# Reshaping a nanobody against a PemK/MazF family toxin

The target is a type II toxin-antitoxin system toxin of the PemK/MazF family, from Thomasclavelia ramosa. The site combines a helix near its C terminus, the tail beyond that helix, and a separate loop and strand.

Target sequence: MNIKRGEVYYINIENKTNHIQNGHRPYLIVSNNKCNEYSPTLLAVALTTKLKRLEMPTHVEINDLKVKSMALCEQIFTVSRDDICDENYMGTISNKTLHKINIALIESLGIID

Starting nanobody: QVQLQESGGGLVQPGGSLRLSCAASGRTAGRYYVSWFRQAPGKEREFVAVASSSFRSAFYADSVQGRFTVSRDDAKNTVYLQMNSLKPEDTAVYYCAIIDLPPGKPPQEYWGQGTQVTVSS

Structure prediction before any mutation:
Amino acid sequence: MNIKRGEVYYINIENKTNHIQNGHRPYLIVSNNKCNEYSPTLLAVALTTKLKRLEMPTHVEINDLKVKSMALCEQIFTVSRDDICDENYMGTISNKTLHKINIALIESLGIID
Amino acid sequence: QVQLQESGGGLVQPGGSLRLSCAASGRTAGRYYVSWFRQAPGKEREFVAVASSSFRSAFYADSVQGRFTVSRDDAKNTVYLQMNSLKPEDTAVYYCAIIDLPPGKPPQEYWGQGTQVTVSS
Repeated sequence: MNIKRGEVYYINIENKTNHIQNGHRPYLIVSNNKCNEYSPTLLAVALTTKLKRLEMPTHVEINDLKVKSMALCEQIFTVSRDDICDENYMGTISNKTLHKINIALIESLGIID
Repeated sequence: QVQLQESGGGLVQPGGSLRLSCAASGRTAGRYYVSWFRQAPGKEREFVAVASSSFRSAFYADSVQGRFTVSRDDAKNTVYLQMNSLKPEDTAVYYCAIIDLPPGKPPQEYWGQGTQVTVSS
């Protein structure tokens, strides 16, 4: 299975807190492609169809999928490769959208400034 | 509304230098990110560099690290890409992009139309 940065999959991630996205939902792969090729664990951000708080610089509207979505780039998860299957593939975002995701990740992680 | 126009492209010999300009018309919100991308014929658009509006730090693609520098002229509302030690593989259309971060409003994305850079003997 060849998982690439910018691909979106339905993944079940269980979490015991109310403040973090939980359950069976779409996730956008954001780990680099060397990690995606070789690592048993990948990094992903949660997607939601609830387009709230779009003024937050860590929220990115995604129009490249069948359903209008928003990426929550402050919610970064480690996911197991074993939890990702081809049957749950939902699409790949455009490079233009991925650029917005990259800026939102920079904001979320405080890498610049 | 912000409109971006790249300029400064052209034909240059290997080892030469060019400085690309990205002129912004209109007003940014004070905080923004500026990025440079490039696209060679038959290839996907690839990342070149990114800096915040402070320009205190920037990230570069591995292929251009140490040769390219992003900068800004505050007086002219213009962002630059200084390209040194140019190689034939740097041949591409170069695009600037701004993601503007207005307080209390969604981020706004703007792109230029591109400027051609050709590195050839």

Residues are numbered sequentially along each chain, without an antibody numbering scheme, and every replacement is in the nanobody. All structures here were computed, and so was every gain, loss or tie; none was measured. Each mutant was built on the running best and compared with it.

## The helix and the tail

The first mutant combined R31G in CDR1 with E109Q in CDR3. R31 had formed a salt bridge with the target's E107, and E109 another with its K100. Computed binding went down sharply, and no reliable pose emerged. Removing both charge pairs at once probably cost too much.

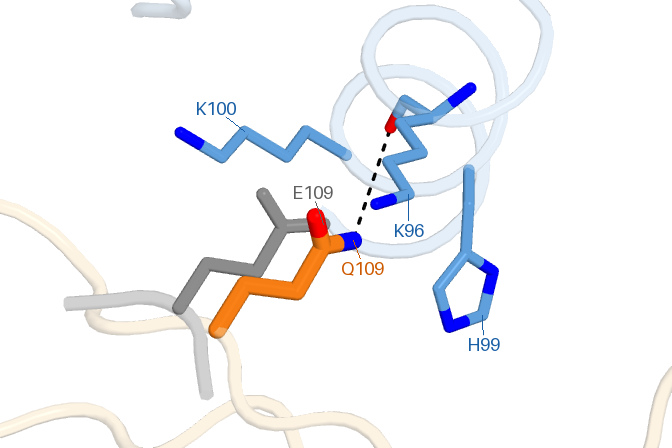
E109Q near the target's K96, H99 and K100, with the old side chain gray, the new one orange and target residues blue. Only one of the repeated predictions is pictured each time, with dashes for its possible hydrogen bonds; only those that persist from model to model count as bonds in the text.

Next came Y33R in CDR1 and S57Y in CDR2. Y33 had packed against the target's I103, I106 and I112 and hydrogen-bonded to E107, while S57 only grazed I112 and D113. The calculation strongly disfavored the pair and left its placement uncertain. Arginine may be a poor substitute for a ring among isoleucines.

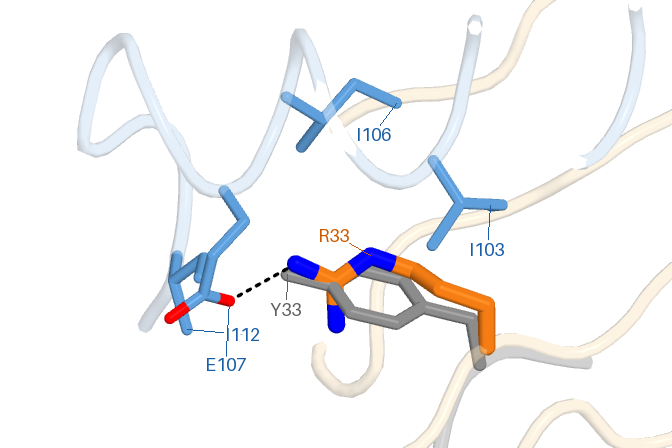
Y33R beside the target's I103, I106, E107 and I112.

Y33E replaced the same tyrosine, alongside K105V at a CDR3 residue that brushed the target's E55. A large predicted loss followed, again without a trustworthy pose. Glutamate would bring negative charge to a hydrophobic patch bordered by acidic E107.

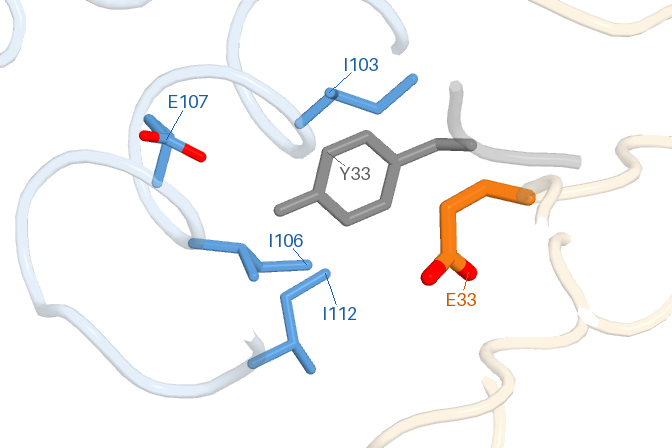
Y33E with the target's I103, I106, E107 and I112.

R31W and S52Y changed the salt-bridge partner of the target's E107 and a CDR2 serine hydrogen-bonded to its D113. They were predicted to diminish binding greatly. The complex was unresolved, but bulky rings plausibly fit badly where polar groups had met these acids.

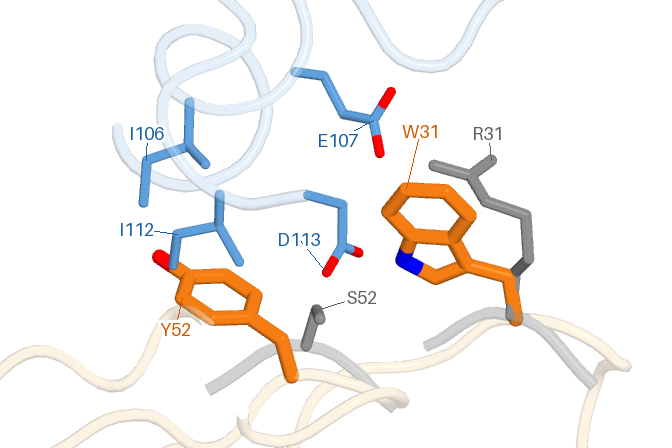
R31W and S52Y laid onto the earlier pose, near the target's E107 and D113.

Y33T and S52D altered both the ring on the target's isoleucines and that hydrogen bond to D113. Computed binding fell steeply, with no dependable pose. Threonine would cover less surface, and aspartate could repel D113.

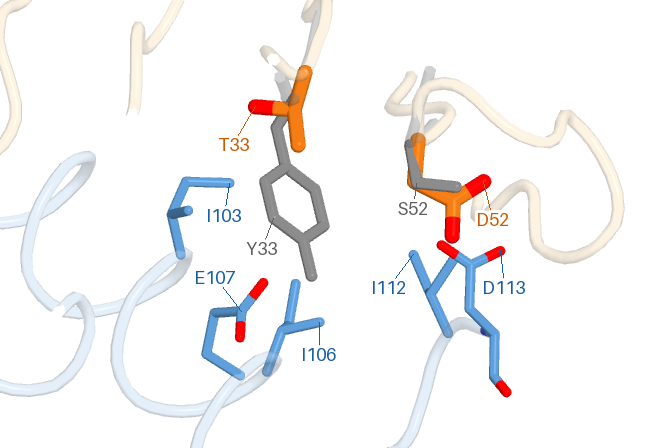
Y33T and S52D laid onto the earlier pose, by the target's I103, I106, E107, I112 and D113.

A29S changed a CDR1 residue with no steady target contact, while I99S changed a CDR3 residue resting on the target's K100 and I103. Computed binding stayed about level, so the starting design remained the running best. S99 still touched I103, and the nanobody's E109 traded its K100 salt bridge for a hydrogen bond to the target's H99. A large side chain seemed dispensable at position 99.

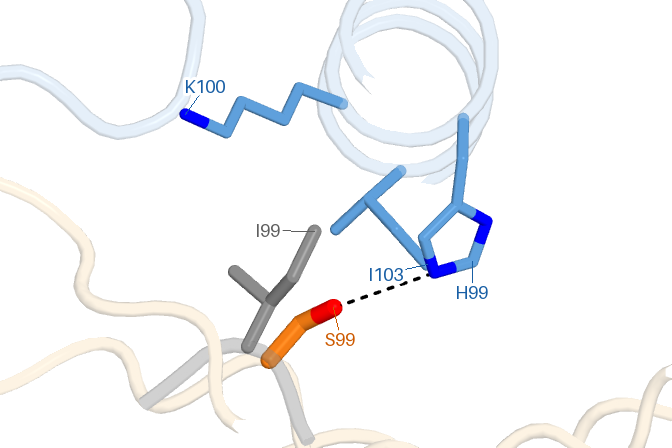
I99S next to the target's H99, K100 and I103.

Y33F was paired with S52D, at the residues hydrogen-bonded to the target's E107 and D113, respectively. The calculation disfavored this mutant and could not place it with confidence. The loss was milder than with Y33T and the same S52D, suggesting that the ring itself has value.

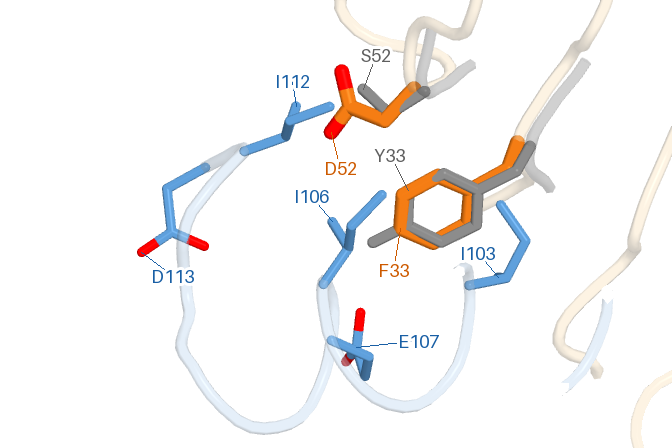
Y33F and S52D with the target's I103, I106, E107, I112 and D113.

## CDR3 and its neighbors along the helix

I99V and E109D each trimmed one carbon, from the residue on the target's K100 and I103 and from K100's salt-bridge partner. Computed binding went up, and this became the running best. V99 retained I103 and D109 kept the salt bridge, while the nanobody's V50 gained packing on the target's I106, and its framework W111 on H99. Shorter side chains may have let the helix settle closer, though neither replacement was tested alone.

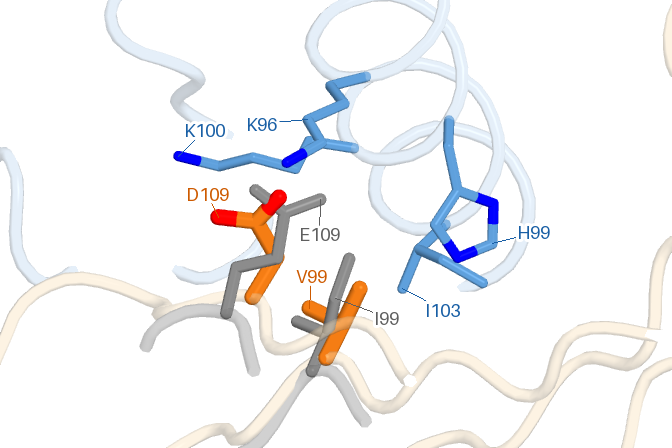
I99V and E109D facing the target's K96, H99, K100 and I103.

In CDR2, S54P and R56F replaced a serine hydrogen-bonded to the target's D113 and an arginine that skimmed it. The predicted loss was large, and the pose unreliable. Proline cannot donate a hydrogen bond, and phenylalanine offers an acid no countercharge.

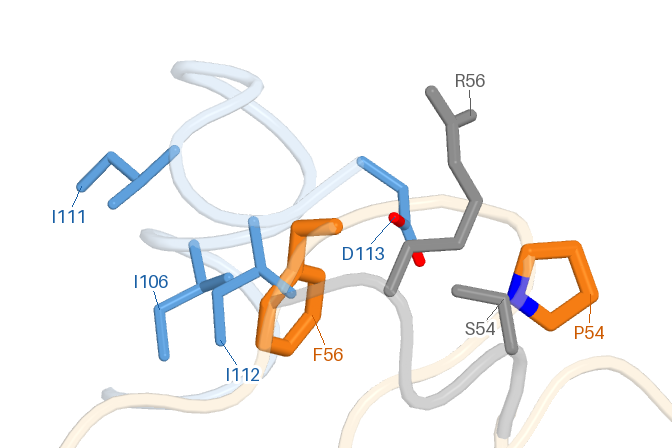
S54P and R56F laid onto the earlier pose, near the target's I111, I112 and D113.

R31Y and S35R changed the CDR1 residues that salt-bridged the target's E107 and hydrogen-bonded to its H99. The calculation heavily disfavored them, yielding no convincing complex. Besides the missing charge pair, a long arginine may have crowded the helix.

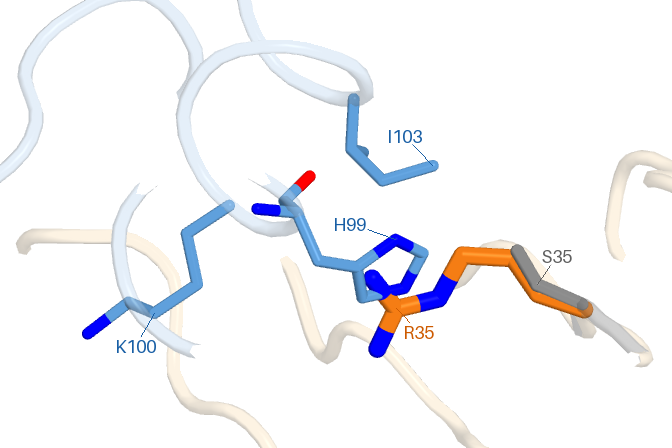
S35R laid onto the earlier pose, by the target's H99, K100 and I103.

V99Q and D109V revisited the contacts with the target's I103 and K100. Computed binding went down. Both new residues still packed there, but the salt bridge vanished. The nanobody's Y33 also lost packing on the target's E107 and I112, and its L101 left P57, hinting at a wider loosening.

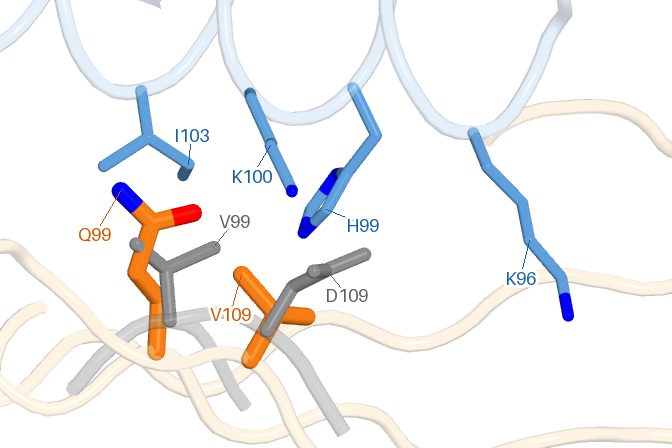
V99Q and D109V opposite the target's K96, H99, K100 and I103.

## The tail and the isoleucine patch

S57R replaced the serine at the fringe of the target's I112 and D113, while P102S changed a CDR3 residue without steady contact. The pair was predicted to boost binding and was carried forward. R57 hydrogen-bonded to the backbone of the target's I111 and packed on I112; S102 made no lasting contact. The nanobody's R31 gained a salt bridge to D113 and its P106 reached the target's E61, although Y33 lost packing on E107. Arginine's reach and charge probably suited the acidic tail, but P102S may have contributed.

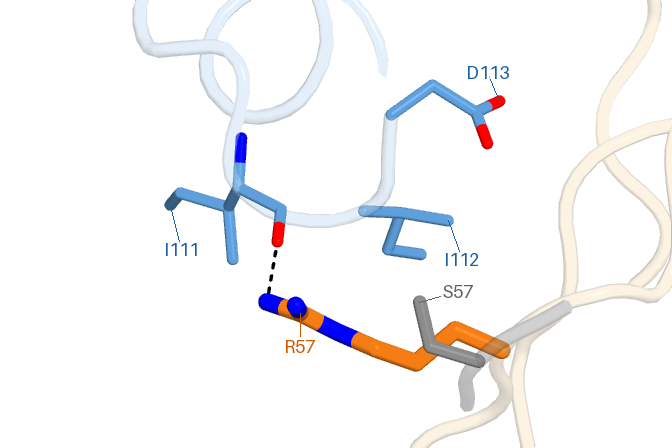
S57R alongside the target's I111, I112 and D113.

V99S changed the valine on the target's K100 and I103, and D100E a CDR3 residue with no regular partner. The result was a predicted loss. S99 kept I103 and hydrogen-bonded to the target's H99, but the nanobody's S35 lost its own bond there. R31 also lost D113, and R57 its packing on I112. Since serine had been tolerated at 99 earlier, the cause may lie in D100E or the changed background.

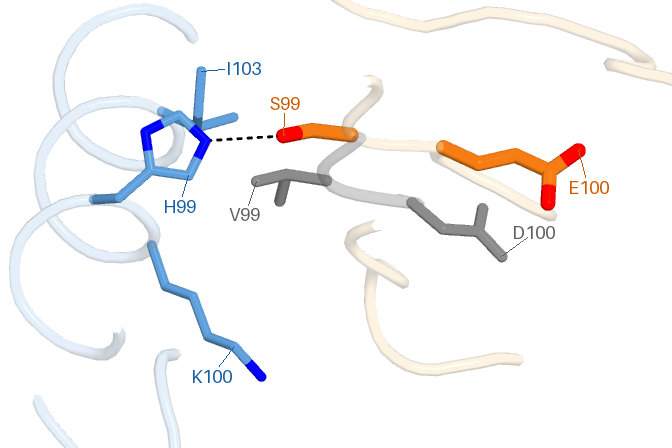
V99S and D100E near the target's H99, K100 and I103.

Y33L replaced the ring on the target's isoleucines, together with Q108N at a CDR3 residue lightly touching K100. Computed binding dropped far, leaving the pose in doubt. Hydrophobicity alone may not replace tyrosine's flat face and hydroxyl.

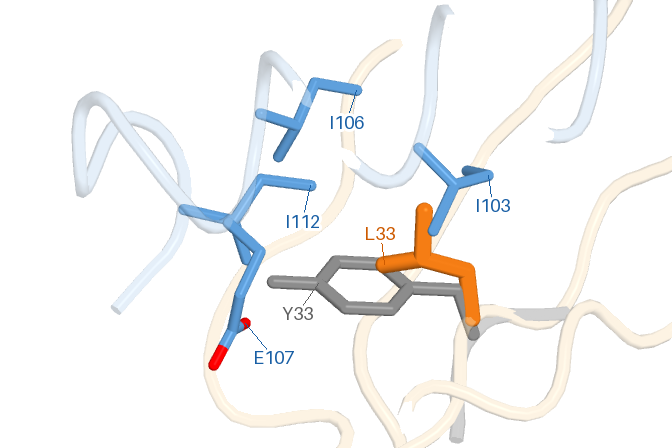
Y33L laid onto the earlier pose, among the target's I103, I106, E107 and I112.

## The loop and strand

Y33T returned with P106W, which replaced a CDR3 proline packed on the target's L54 and E61. This mutant was strongly disfavored by the calculation and had no credible pose. Losing the tyrosine could explain that, so tryptophan's own effect remained unclear.

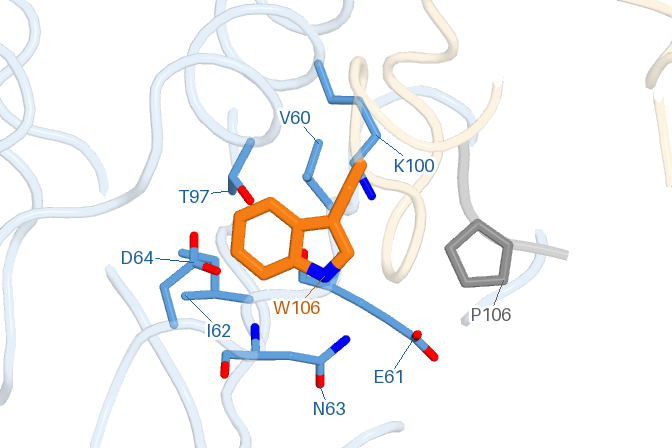
P106W laid onto the earlier pose, near the target's V60, E61, I62 and K100.

G104V and P106G changed a glycine grazing the target's E55 and the same proline on L54 and E61. They gave a predicted gain and became the running best. V104 only brushed E55, and G106 merely skimmed L54, E55 and M56. These contacts do not explain the gain; altered CDR3 flexibility is one possibility.

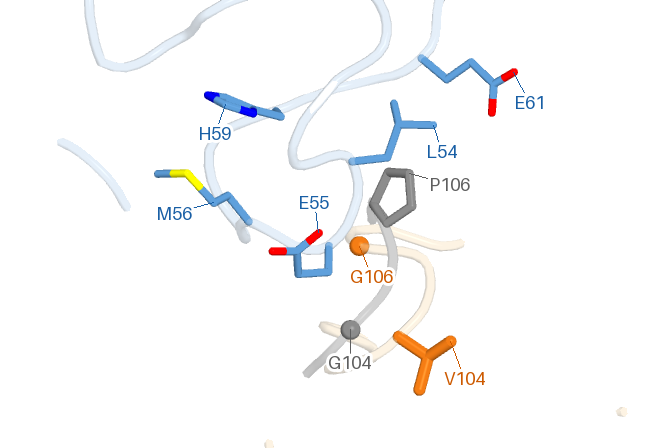
G104V and P106G beside the target's L54, E55, M56 and E61.

G106A and D109E each added a carbon, at the glycine by the target's loop and the aspartate paired with K100. Computed binding went down a long way. A106 packed on the target's L54, and E109 touched K100 and hydrogen-bonded to H99, but the salt bridge was gone. The nanobody's L101 also lost contact with the target's E107. Glutamate had made that bridge in the starting design, so it may fit poorly only in this remodelled CDR3.

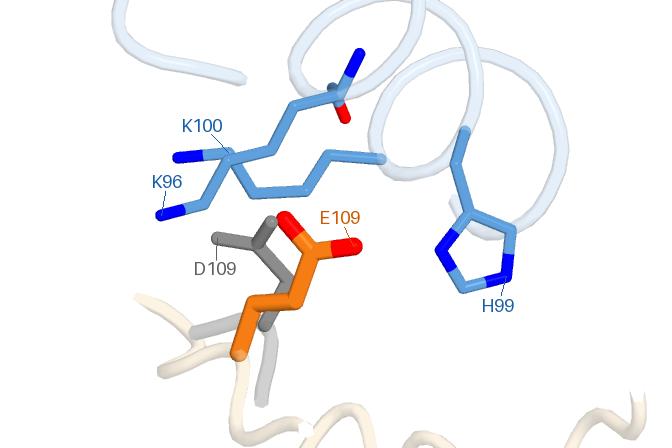
D109E against the target's K96, H99 and K100.

## The whole interface

The overall best carried S57R, I99V, P102S, G104V, P106G and E109D. Its computed binding was far better than the starting design's, and its interface was predicted with confidence.

Final nanobody: QVQLQESGGGLVQPGGSLRLSCAASGRTAGRYYVSWFRQAPGKEREFVAVASSSFRRAFYADSVQGRFTVSRDDAKNTVYLQMNSLKPEDTAVYYCAIVDLSPVKGPQDYWGQGTQVTVSS

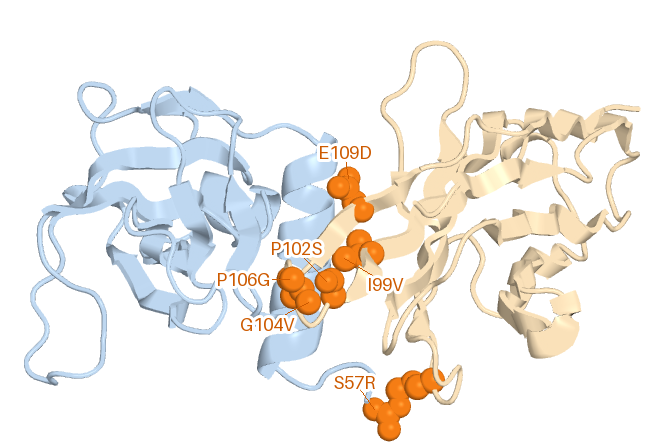
The final complex, with the target pale blue, the nanobody pale orange and side chains that differ from the start as orange spheres.

The predictions favor a tyrosine at nanobody position 33, covering the target's I103, I106 and I112 and hydrogen-bonding to E107. Every mutant that replaced it lost ground, though each carried a second replacement. Around it, they favor R31 pairing with E107, small hydroxyl side chains at 52 and 54 for D113, and R57 and F59 against the target's I111 and I112.

Along the helix, the preferred design has a compact V99 on the target's I103 and a short acid, D109, on K100. The nanobody's S35, F37 and W111 meet the target's H99. At the loop, its L101 and P107 pack on the target's P57, and a flexible glycine is accepted at 106.

The calculations argue against giving up the salt bridges to E107 and K100, placing an acid opposite D113, or putting bulky residues or proline in place of the hydrogen-bonding serines.